Reading a Mixed Surface: A Nanobody on an ApeI Dehydratase-Like Domain

Let me begin with the chemistry of the site. Our target is the ApeI dehydratase-like domain-containing protein from Bacteria, and the patch we care about is a mixed one. Its strands offer greasy side chains, including isoleucine and phenylalanine, but acidic residues sit among them, an arginine and a lysine lie close by, and a loop at one edge carries more acid. A binder has to bury oil against oil without stranding a charge. The question is which of its positions should do which job.

No laboratory binding data stand behind this talk: the structures and the outcomes alike are computed, and whether any of these designs really binds is unknown.

Here is the target sequence: MIKHPKLLASEISADKSECILEIYIPKEIIFFLGHFADTPILPGVVQVDWAIYFSEKLMDINKNNIRDIPQVKFTQVIFPDTQLFLSLKRENNKIRFRYFDEINIYSLGIFKI

And here is the nanobody we start from, our first template: QVQLQESGGGLVQAGGSLRLSCAASGRNSLLKAVGWFRQAPGKEREFVAAVELRGDNTYNADSVKGRFTISRDNAKNTVSLQMNSLKPEDTAVYYCAATPVVSRNPQLYLYWGQGTQVTVSS

The predicted pose of the binder on its target:
């Protein structure tokens, strides 16, 4: 049962304030499995949850300190079998995240920590 | 962490030349390109040139082809922009930036320098 993207590569700054992840989103991920022959898409809430998950795992962020609703802009749909980058950058009391590849910006947002 | 520092800006007469440099500190093995962008007052930031960090492929905006040359010095970990035949419309703040993708889109660049002013007088 797969809940997270496959991590292909990562770079984490020495002070853990910045992180770039190269990820692959397999079609077998639980959020795509289900009922439909329709083209599934990666839910926006999952994109936010993954940004928080990696911030906690890689950047010493305590997710329990996240109290505000994240501000997020979704600009392109993420389909199964997509390889893309997730960047995470700490700016004072905020984490800025961005999902993108060579062609598209898929989403970007900010959450307070 | 990656930090970028521009230098070499200044005031120059039309037809003159300047050489901008971008010094990088820190390491990030996922970065694939360094680019130069410029922003004139009241305008959007625009692509000028980019170089791939592996191989020597370079890319130039049409407005600067034949006049500007981007190059790398791996030993000094620097990227330079040689700007020849400068015109008043080249007046802008010039930024270097780095990204894990090869792109002309400034929104796909993750690390940015502070900028250096270039002013071309007629």
């Amino acid at each position: 049962m797969i809940k997270h993207p496959k991590l292909l590569a990562s770079e984490i700054s020495a002070d853990k304030s910045e992180c770039i992840l190269e990820i692959y989103i397999p079609k077998e991920i639980i959020f795509f499995l289900g009922h439909f022959a329709d083209t599934p898409i990666l839910p926006g809430v999952v994109q936010v949850d993954w940004a928080i998950y990696f911030s906690e795992k890689l950047m010493d962020i305590n997710k329990n300190n996240i109290r505000d609703i994240p501000q997020v802009k979704f600009t392109q749909v993420i389909f199964p079998d997509t390889q893309l980058f997730l960047s995470l950058k700490r700016e004072n009391n905020k984490i800025r995240f961005r999902y993108f590849d060579e062609i598209n910006i898929y989403s970007l947002g900010i959450f307070k920590i | 962490q990656v930090q970028l520092q521009e230098s070499g800006g200044g005031l120059v007469q039309a037809g003159g030349s300047l050489r901008l440099s971008c010094a990088a500190s820190g390491r990030n093995s996922l970065l694939k390109a360094v680019g130069w962008f410029r922003q004139a007052p009241g305008k959007e930031r625009e692509f000028v040139a980019a170089v791939e960090l592996r191989g020597d492929n370079t890319y130039n905006a049409d407005s600067v082809k034949g006049r500007f040359t981007i190059s790398r010095d791996n030993a000094k970990n620097t990227v330079s922009l040689q700007m020849n035949s400068l015109k008043p419309e080249d007046t802008a703040v010039y930024y270097c930036a780095a990204t894990p993708v090869v792109s002309r889109n400034p929104q796909l660049y993750l690390y940015w320098g502070q900028g250096t002013q270039v002013t071309v007088s007629s």

Residues are numbered straight along each chain, not by an antibody scheme. In the starting model, two binder loops meet the target. In CDR1, Asn28 and Ser29 sit at the target's Glu11. Ser29 hydrogen-bonds to it through both backbone and side chain, while Leu30 nestles among Ala9, Ser10, Glu11 and Ile20. In CDR3, Pro100 and Val101 cover the target's Phe85 and Phe100, with Val101 also reaching Asp101 and Glu102. Further along, Gln107, Leu108, Leu110 and Tyr111 run from Arg98 and Ile105 across to Ile20 and Glu18.

The first variant carried two neighboring CDR3 substitutions, Q107I and L108F. Together they are predicted to impair binding, and by a large margin, so the template stayed as it was. Gln107 had held Arg98 with a backbone hydrogen bond and touched Ile105; Leu108 had covered Phe100 and Ile105. In the variant, neither new side chain could be placed reliably. The bulk of phenylalanine may be hard to fit here, but the pair doesn't tell us which change did the harm.

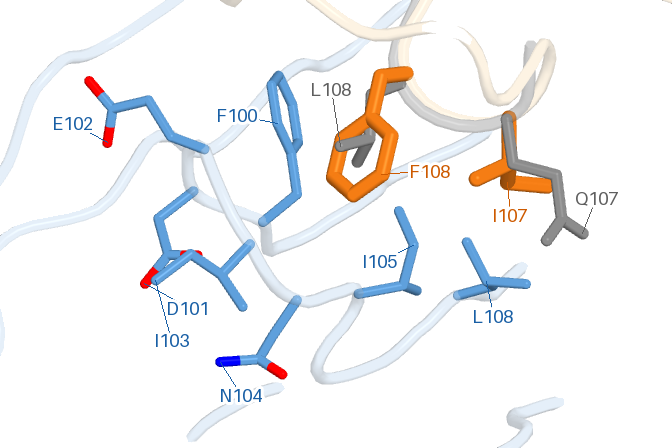
Close-up of Q107I and L108F, with the old side chains in gray, the new ones in orange and the target's residues, among them Phe100, Asp101, Glu102 and Ile105, in blue. Here and below, any dashes link polar atoms that lie close in one sampled model; the discussion ignores those that don't recur across predictions.

Next came L108V with Y111L, both in CDR3. Assuming the binder acquires both, the complex with the target is predicted to be much less stable, and the template was kept. Leu108 had its contacts with Phe100 and Ile105; Tyr111 had a hydrogen bond to Glu18 and lay against Glu18 and Ile20. The model gave no dependable position for either replacement. One plausible cost is that leucine, lacking a hydroxyl, cannot replace tyrosine's hydrogen bond to Glu18, though the valine may share the blame.

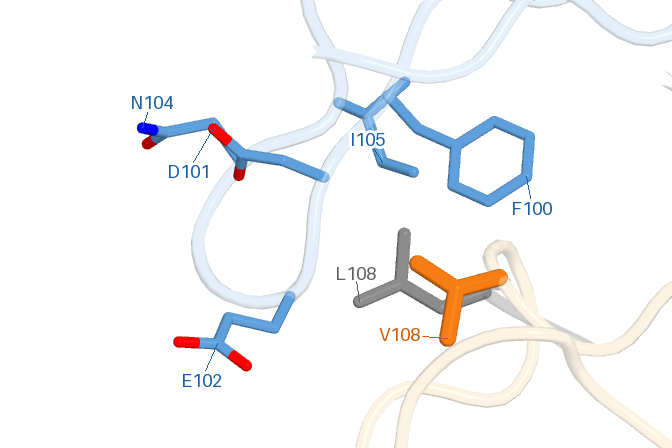
Close-up of L108V beside the target's Phe100, Asp101, Glu102, Asn104 and Ile105.

The third variant took position 108 alone: L108K. For this substitution, predicted binding to the target is higher, and it became the new template. Lys108 kept leucine's contacts with Phe100 and Ile105, and its side chain added hydrogen bonds to the backbone of Asp101 and Glu102. A long chain with a positive end is a reasonable match for an oily surface with an acidic edge, though the model doesn't prove that these bonds are the source of the gain.

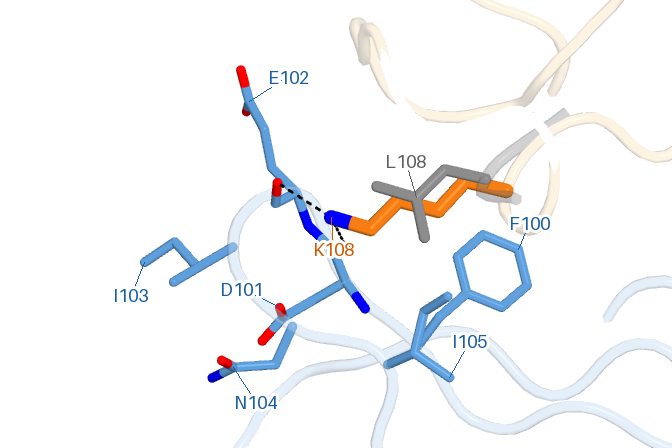
Close-up of L108K beside the target's Phe100, Asp101, Glu102 and Ile105.

With Lys108 in place, we move to CDR1 and L30K. Annotation for the binder: this substitution is predicted to make it bind the target far worse, and it was dropped. Leu30 had been tucked against Ala9, Ser10, Glu11 and Ile20, whereas Lys30 found no reliable place. Glu11 might seem to invite a positive charge, but burying that charge beside alanine and isoleucine is probably the greater cost.

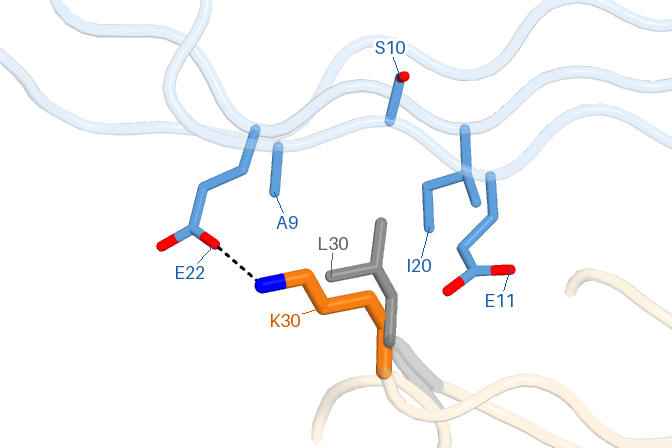
Close-up of L30K beside the target's Ala9, Ser10, Glu11, Ile20 and Glu22.

One position back, the substitution was S29K. It is predicted to make little or no difference to binding, and the template kept its serine. Ser29 had bonded to Glu11 through backbone and side chain. Lys29 kept the backbone bond and lay against Glu11, but lost the side-chain bond. Opposite charges attract, which may have made up for that loss.

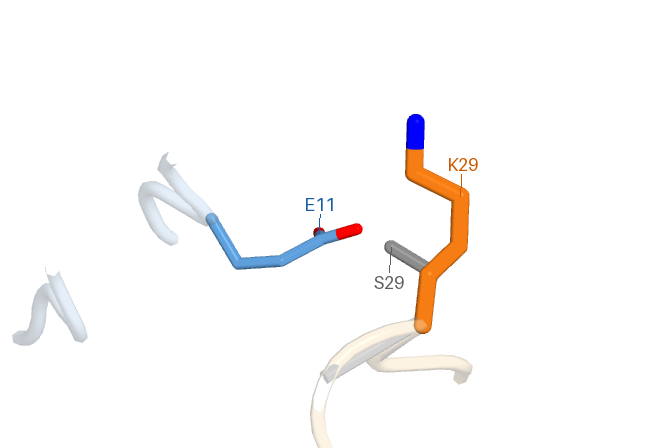
Close-up of S29K beside the target's Glu11.

Then position 108 was revisited with K108A. Assuming the binder acquires this substitution, the complex is predicted to be about as stable as before, and lysine was retained. Ala108 still touched Phe100, but the contact with Ile105 and the hydrogen bonds to the backbone of Asp101 and Glu102 were gone. So those bonds may contribute little overall, and part of the earlier gain may have come from removing leucine rather than from adding lysine.

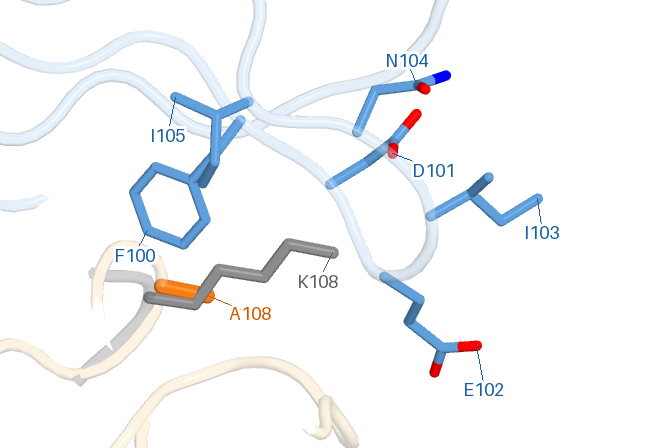
Close-up of K108A beside the target's Phe100, Asp101, Glu102 and Ile105.

Next door, the substitution was Q107L. For this one, predicted binding is higher, and Leu107 joined Lys108 in the template. The backbone hydrogen bond to Arg98 survived, as a bond made by the backbone can when the side chain changes. Yet the contact with Ile105 disappeared, and Tyr111 no longer lay against Glu18, though it kept its hydrogen bond there. On contacts alone we would not have expected a gain, and they leave it unexplained.

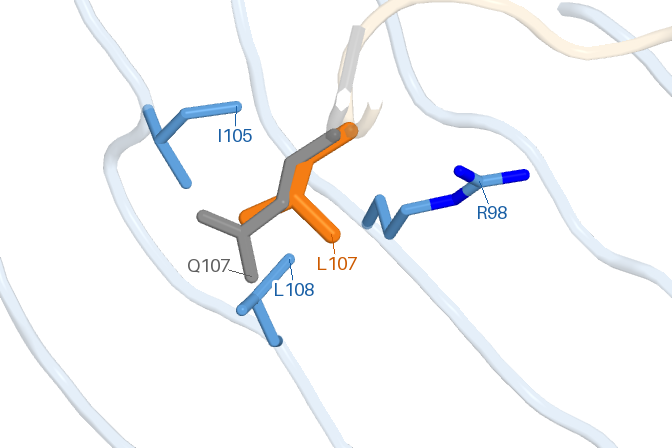
Close-up of Q107L beside the target's Arg98, Ile105 and Leu108.

Now to the other end of CDR3, and V101Y. Annotation for the binder: it is predicted to bind the target far worse with this substitution, so Val101 stayed. Valine had fitted among Phe85, Phe100, Asp101 and Glu102, and tyrosine could not be placed there with any confidence. This was a single change, so the result belongs to it. Tyrosine is much larger than valine, and the space is probably too tight for it.

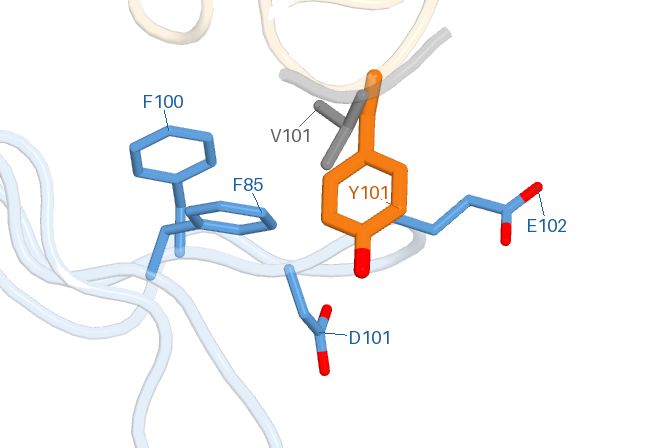
Close-up of V101Y beside the target's Phe85, Phe100, Asp101 and Glu102.

The next variant paired T99S with P106E, two CDR3 positions with no steady contact to the target. The pair is predicted to bind the target better, and both substitutions were carried forward. Neither new residue touched the target either, but Tyr111 again lay against Glu18. The effect may be indirect, through the loop itself. The contacts can't settle that, nor can they divide the credit between the two.

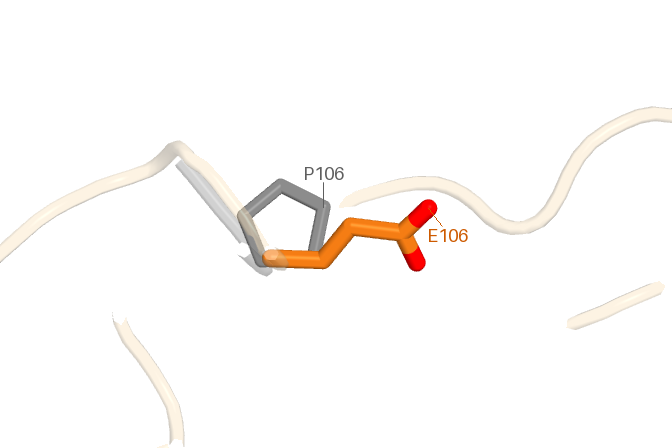
Close-up of P106E, with no target residue close enough to be drawn.

From that template came P100F with V101E. Assuming the binder acquires both, the complex is predicted to be much less stable, and neither was kept. Pro100 had rested on Phe85 and Phe100, with Val101 beside it reaching Asp101 and Glu102 as well. Both replacements lost any well-defined position. An acid at 101 would face two target acids, a likely source of repulsion, but the larger side chain at 100 may also have contributed.

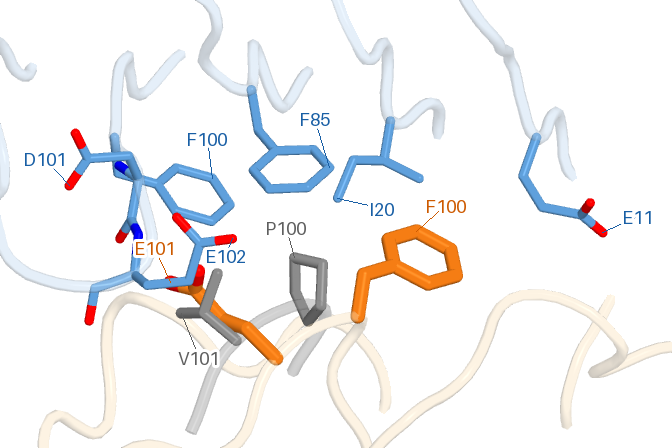
Close-up of P100F and V101E beside the target's Phe85, Phe100, Asp101 and Glu102.

Another pair joined the two loops: S29L in CDR1 and P100Y in CDR3. For this pair, predicted binding is much lower, and the template did not change. Ser29 had its two kinds of hydrogen bond to Glu11, and Pro100 its contacts with the two phenylalanines; neither new side chain settled in the model. Leucine cannot make serine's side-chain bond, and tyrosine is far bulkier than proline. Either could be at fault.

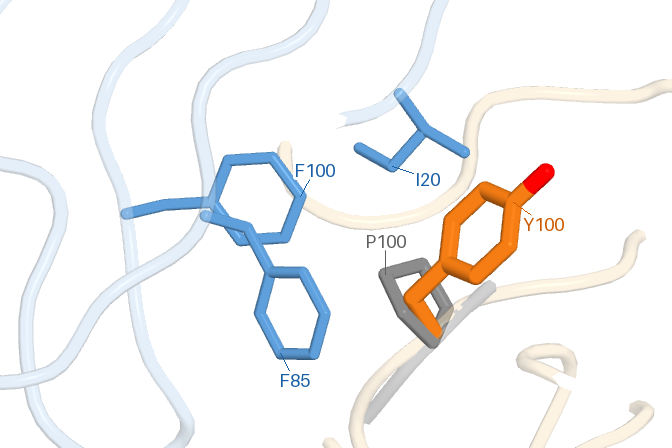
Close-up of P100Y beside the target's Ile20, Phe85 and Phe100.

Then L107Q, which restores the original glutamine, was combined with Y111I. Annotation for the binder: the pair is predicted to make it bind the target worse, a plain loss rather than a large one, and the template held. Gln107 kept the backbone bond to Arg98 and regained its contact with Ile105. Ile111, however, made only a marginal contact with Glu18, and tyrosine's hydrogen bond was gone. Isoleucine has no polar group to offer that acid, which may account for some of the loss, alongside the return of glutamine.

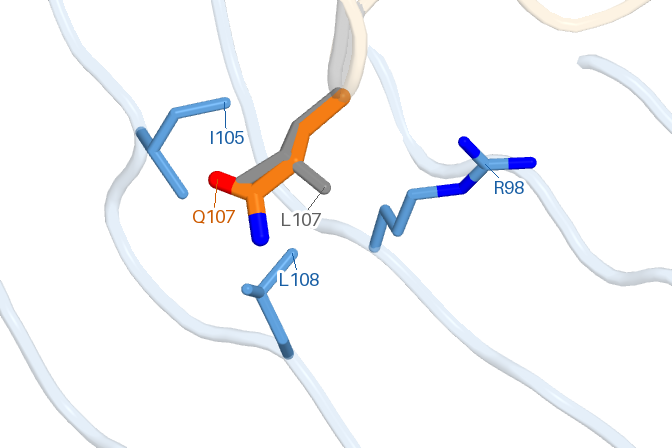
Close-up of L107Q beside the target's Arg98, Ile105 and Leu108.

P100R came together with L107F. The pair is predicted to impair binding severely, and it was set aside. Pro100 had covered Phe85 and Phe100, while Leu107 had its backbone bond to Arg98. In the variant, neither position could be modelled dependably. Arginine brings both charge and length to a spot where a compact, uncharged residue had sat on aromatic rings, a doubtful exchange, but the phenylalanine at 107 was not tested separately.

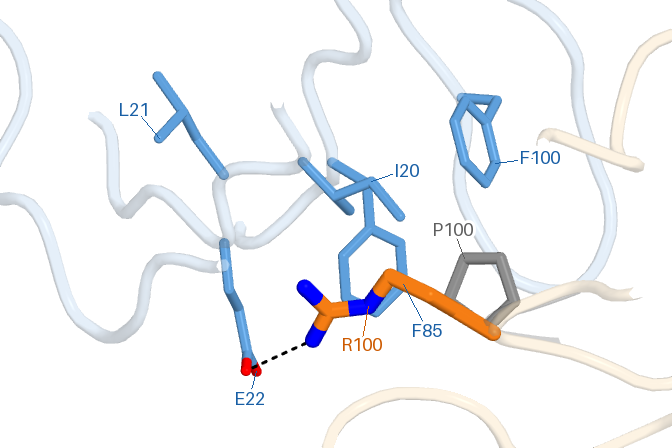
Close-up of P100R beside the target's Ile20, Leu21, Glu22, Phe85 and Phe100.

Back in CDR1, the pair was N28R and S29W. Assuming the binder acquires both, the complex is predicted to be much less stable, so Asn28 and Ser29 remained. This one is instructive, because the contacts look healthy. Arg28 still touched Glu11, and Trp29 kept both kinds of hydrogen bond to Glu11 while adding contact with Ala9. Nothing in that list explains the loss. More contact is not the same as better predicted binding.

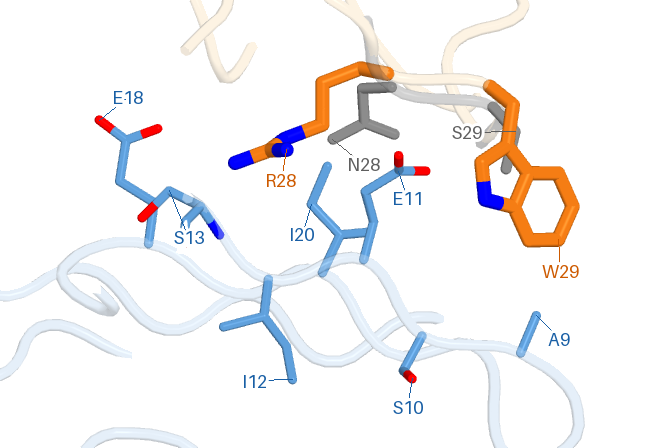
Close-up of N28R and S29W beside the target's Ala9, Ser10, Glu11, Glu18 and Ile20.

N28P was then combined with K108R. For this pair, predicted binding is much lower, and the template was unchanged. Asn28 had touched Glu11; Lys108 had spanned Phe100, Ile105 and the backbone of Asp101 and Glu102. Neither replacement took up a trustworthy position. Arginine keeps the positive charge, so charge alone evidently did not rescue the pair. Proline's rigidity in CDR1 may be part of the trouble, but the two effects can't be separated.

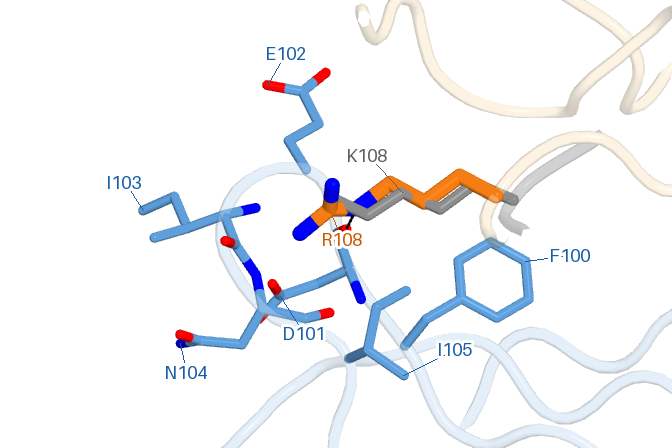
Close-up of K108R beside the target's Phe100, Asp101, Glu102 and Ile105.

The next pair was V34T in CDR1 with E52S in CDR2, both away from the target. Annotation for the binder: together they are predicted to make it bind the target better, and both entered the template. Neither position made steady contact before or after. Elsewhere, Leu31 gained a contact with Ile20, while Tyr111 gave up its own contact with that residue. That looks like a small rearrangement, and it doesn't clearly account for the gain.

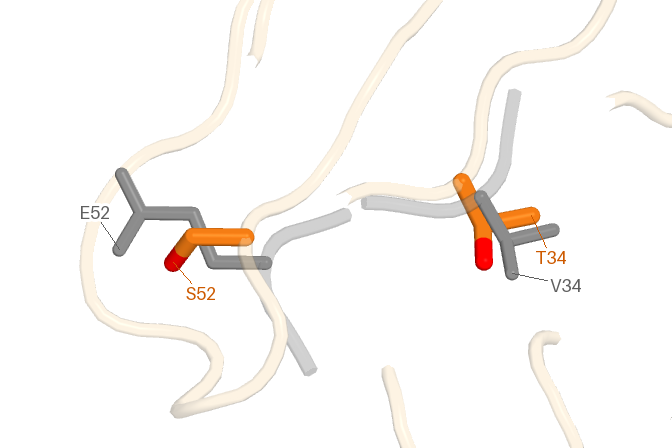
Close-up of V34T and E52S, with no target residue close enough to be drawn.

That template is the overall best, predicted to bind far better than the starting nanobody. It carries V34T, E52S, T99S, P106E, Q107L and L108K: QVQLQESGGGLVQAGGSLRLSCAASGRNSLLKATGWFRQAPGKEREFVAAVSLRGDNTYNADSVKGRFTISRDNAKNTVSLQMNSLKPEDTAVYYCAASPVVSRNELKYLYWGQGTQVTVSS

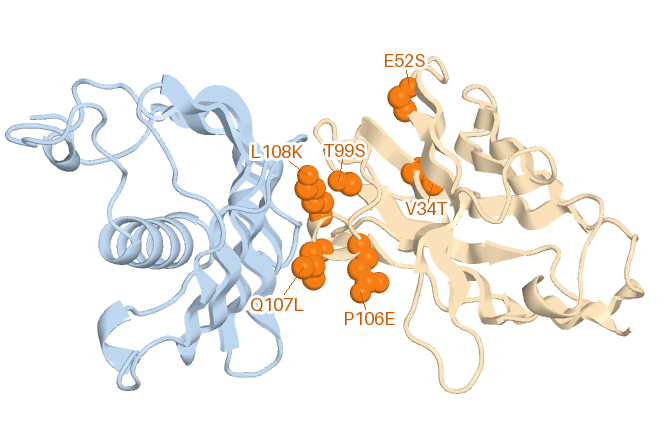
The whole final complex, with the target in pale blue, the binder in pale orange and the side chains that differ from the start shown as orange spheres.

So what does this target want from a binder, as far as the predictions go? At CDR1 they favor a greasy residue at 30, against Ala9 and Ile20, and the lysine tried there alone fared badly. At 29, serine and lysine look equally acceptable beside Glu11; leucine and tryptophan appeared only in losing pairs. Asn28 is the safe choice, though its replacements were never tested alone.

In CDR3, the predictions favor compact, uncharged residues over Phe85 and Phe100: proline at 100 and valine at 101. Tyrosine at 101 is the clearest thing to avoid; the case against large or charged residues at 100 is consistent but rests on pairs. At 107, leucine is favored over glutamine, with the backbone bond to Arg98 kept. At 108, lysine is favored over leucine, yet alanine did about as well as lysine, so its extra hydrogen bonds should not be oversold. At 110, the original leucine covers Ile20 and Phe100 and was never varied. At 111, tyrosine is worth keeping for its hydrogen bond to Glu18, since both greasy replacements came in losing pairs.

Finally, keep an eye on positions that never touch the target. Two pairs of such substitutions were predicted to help, for reasons the contacts do not show.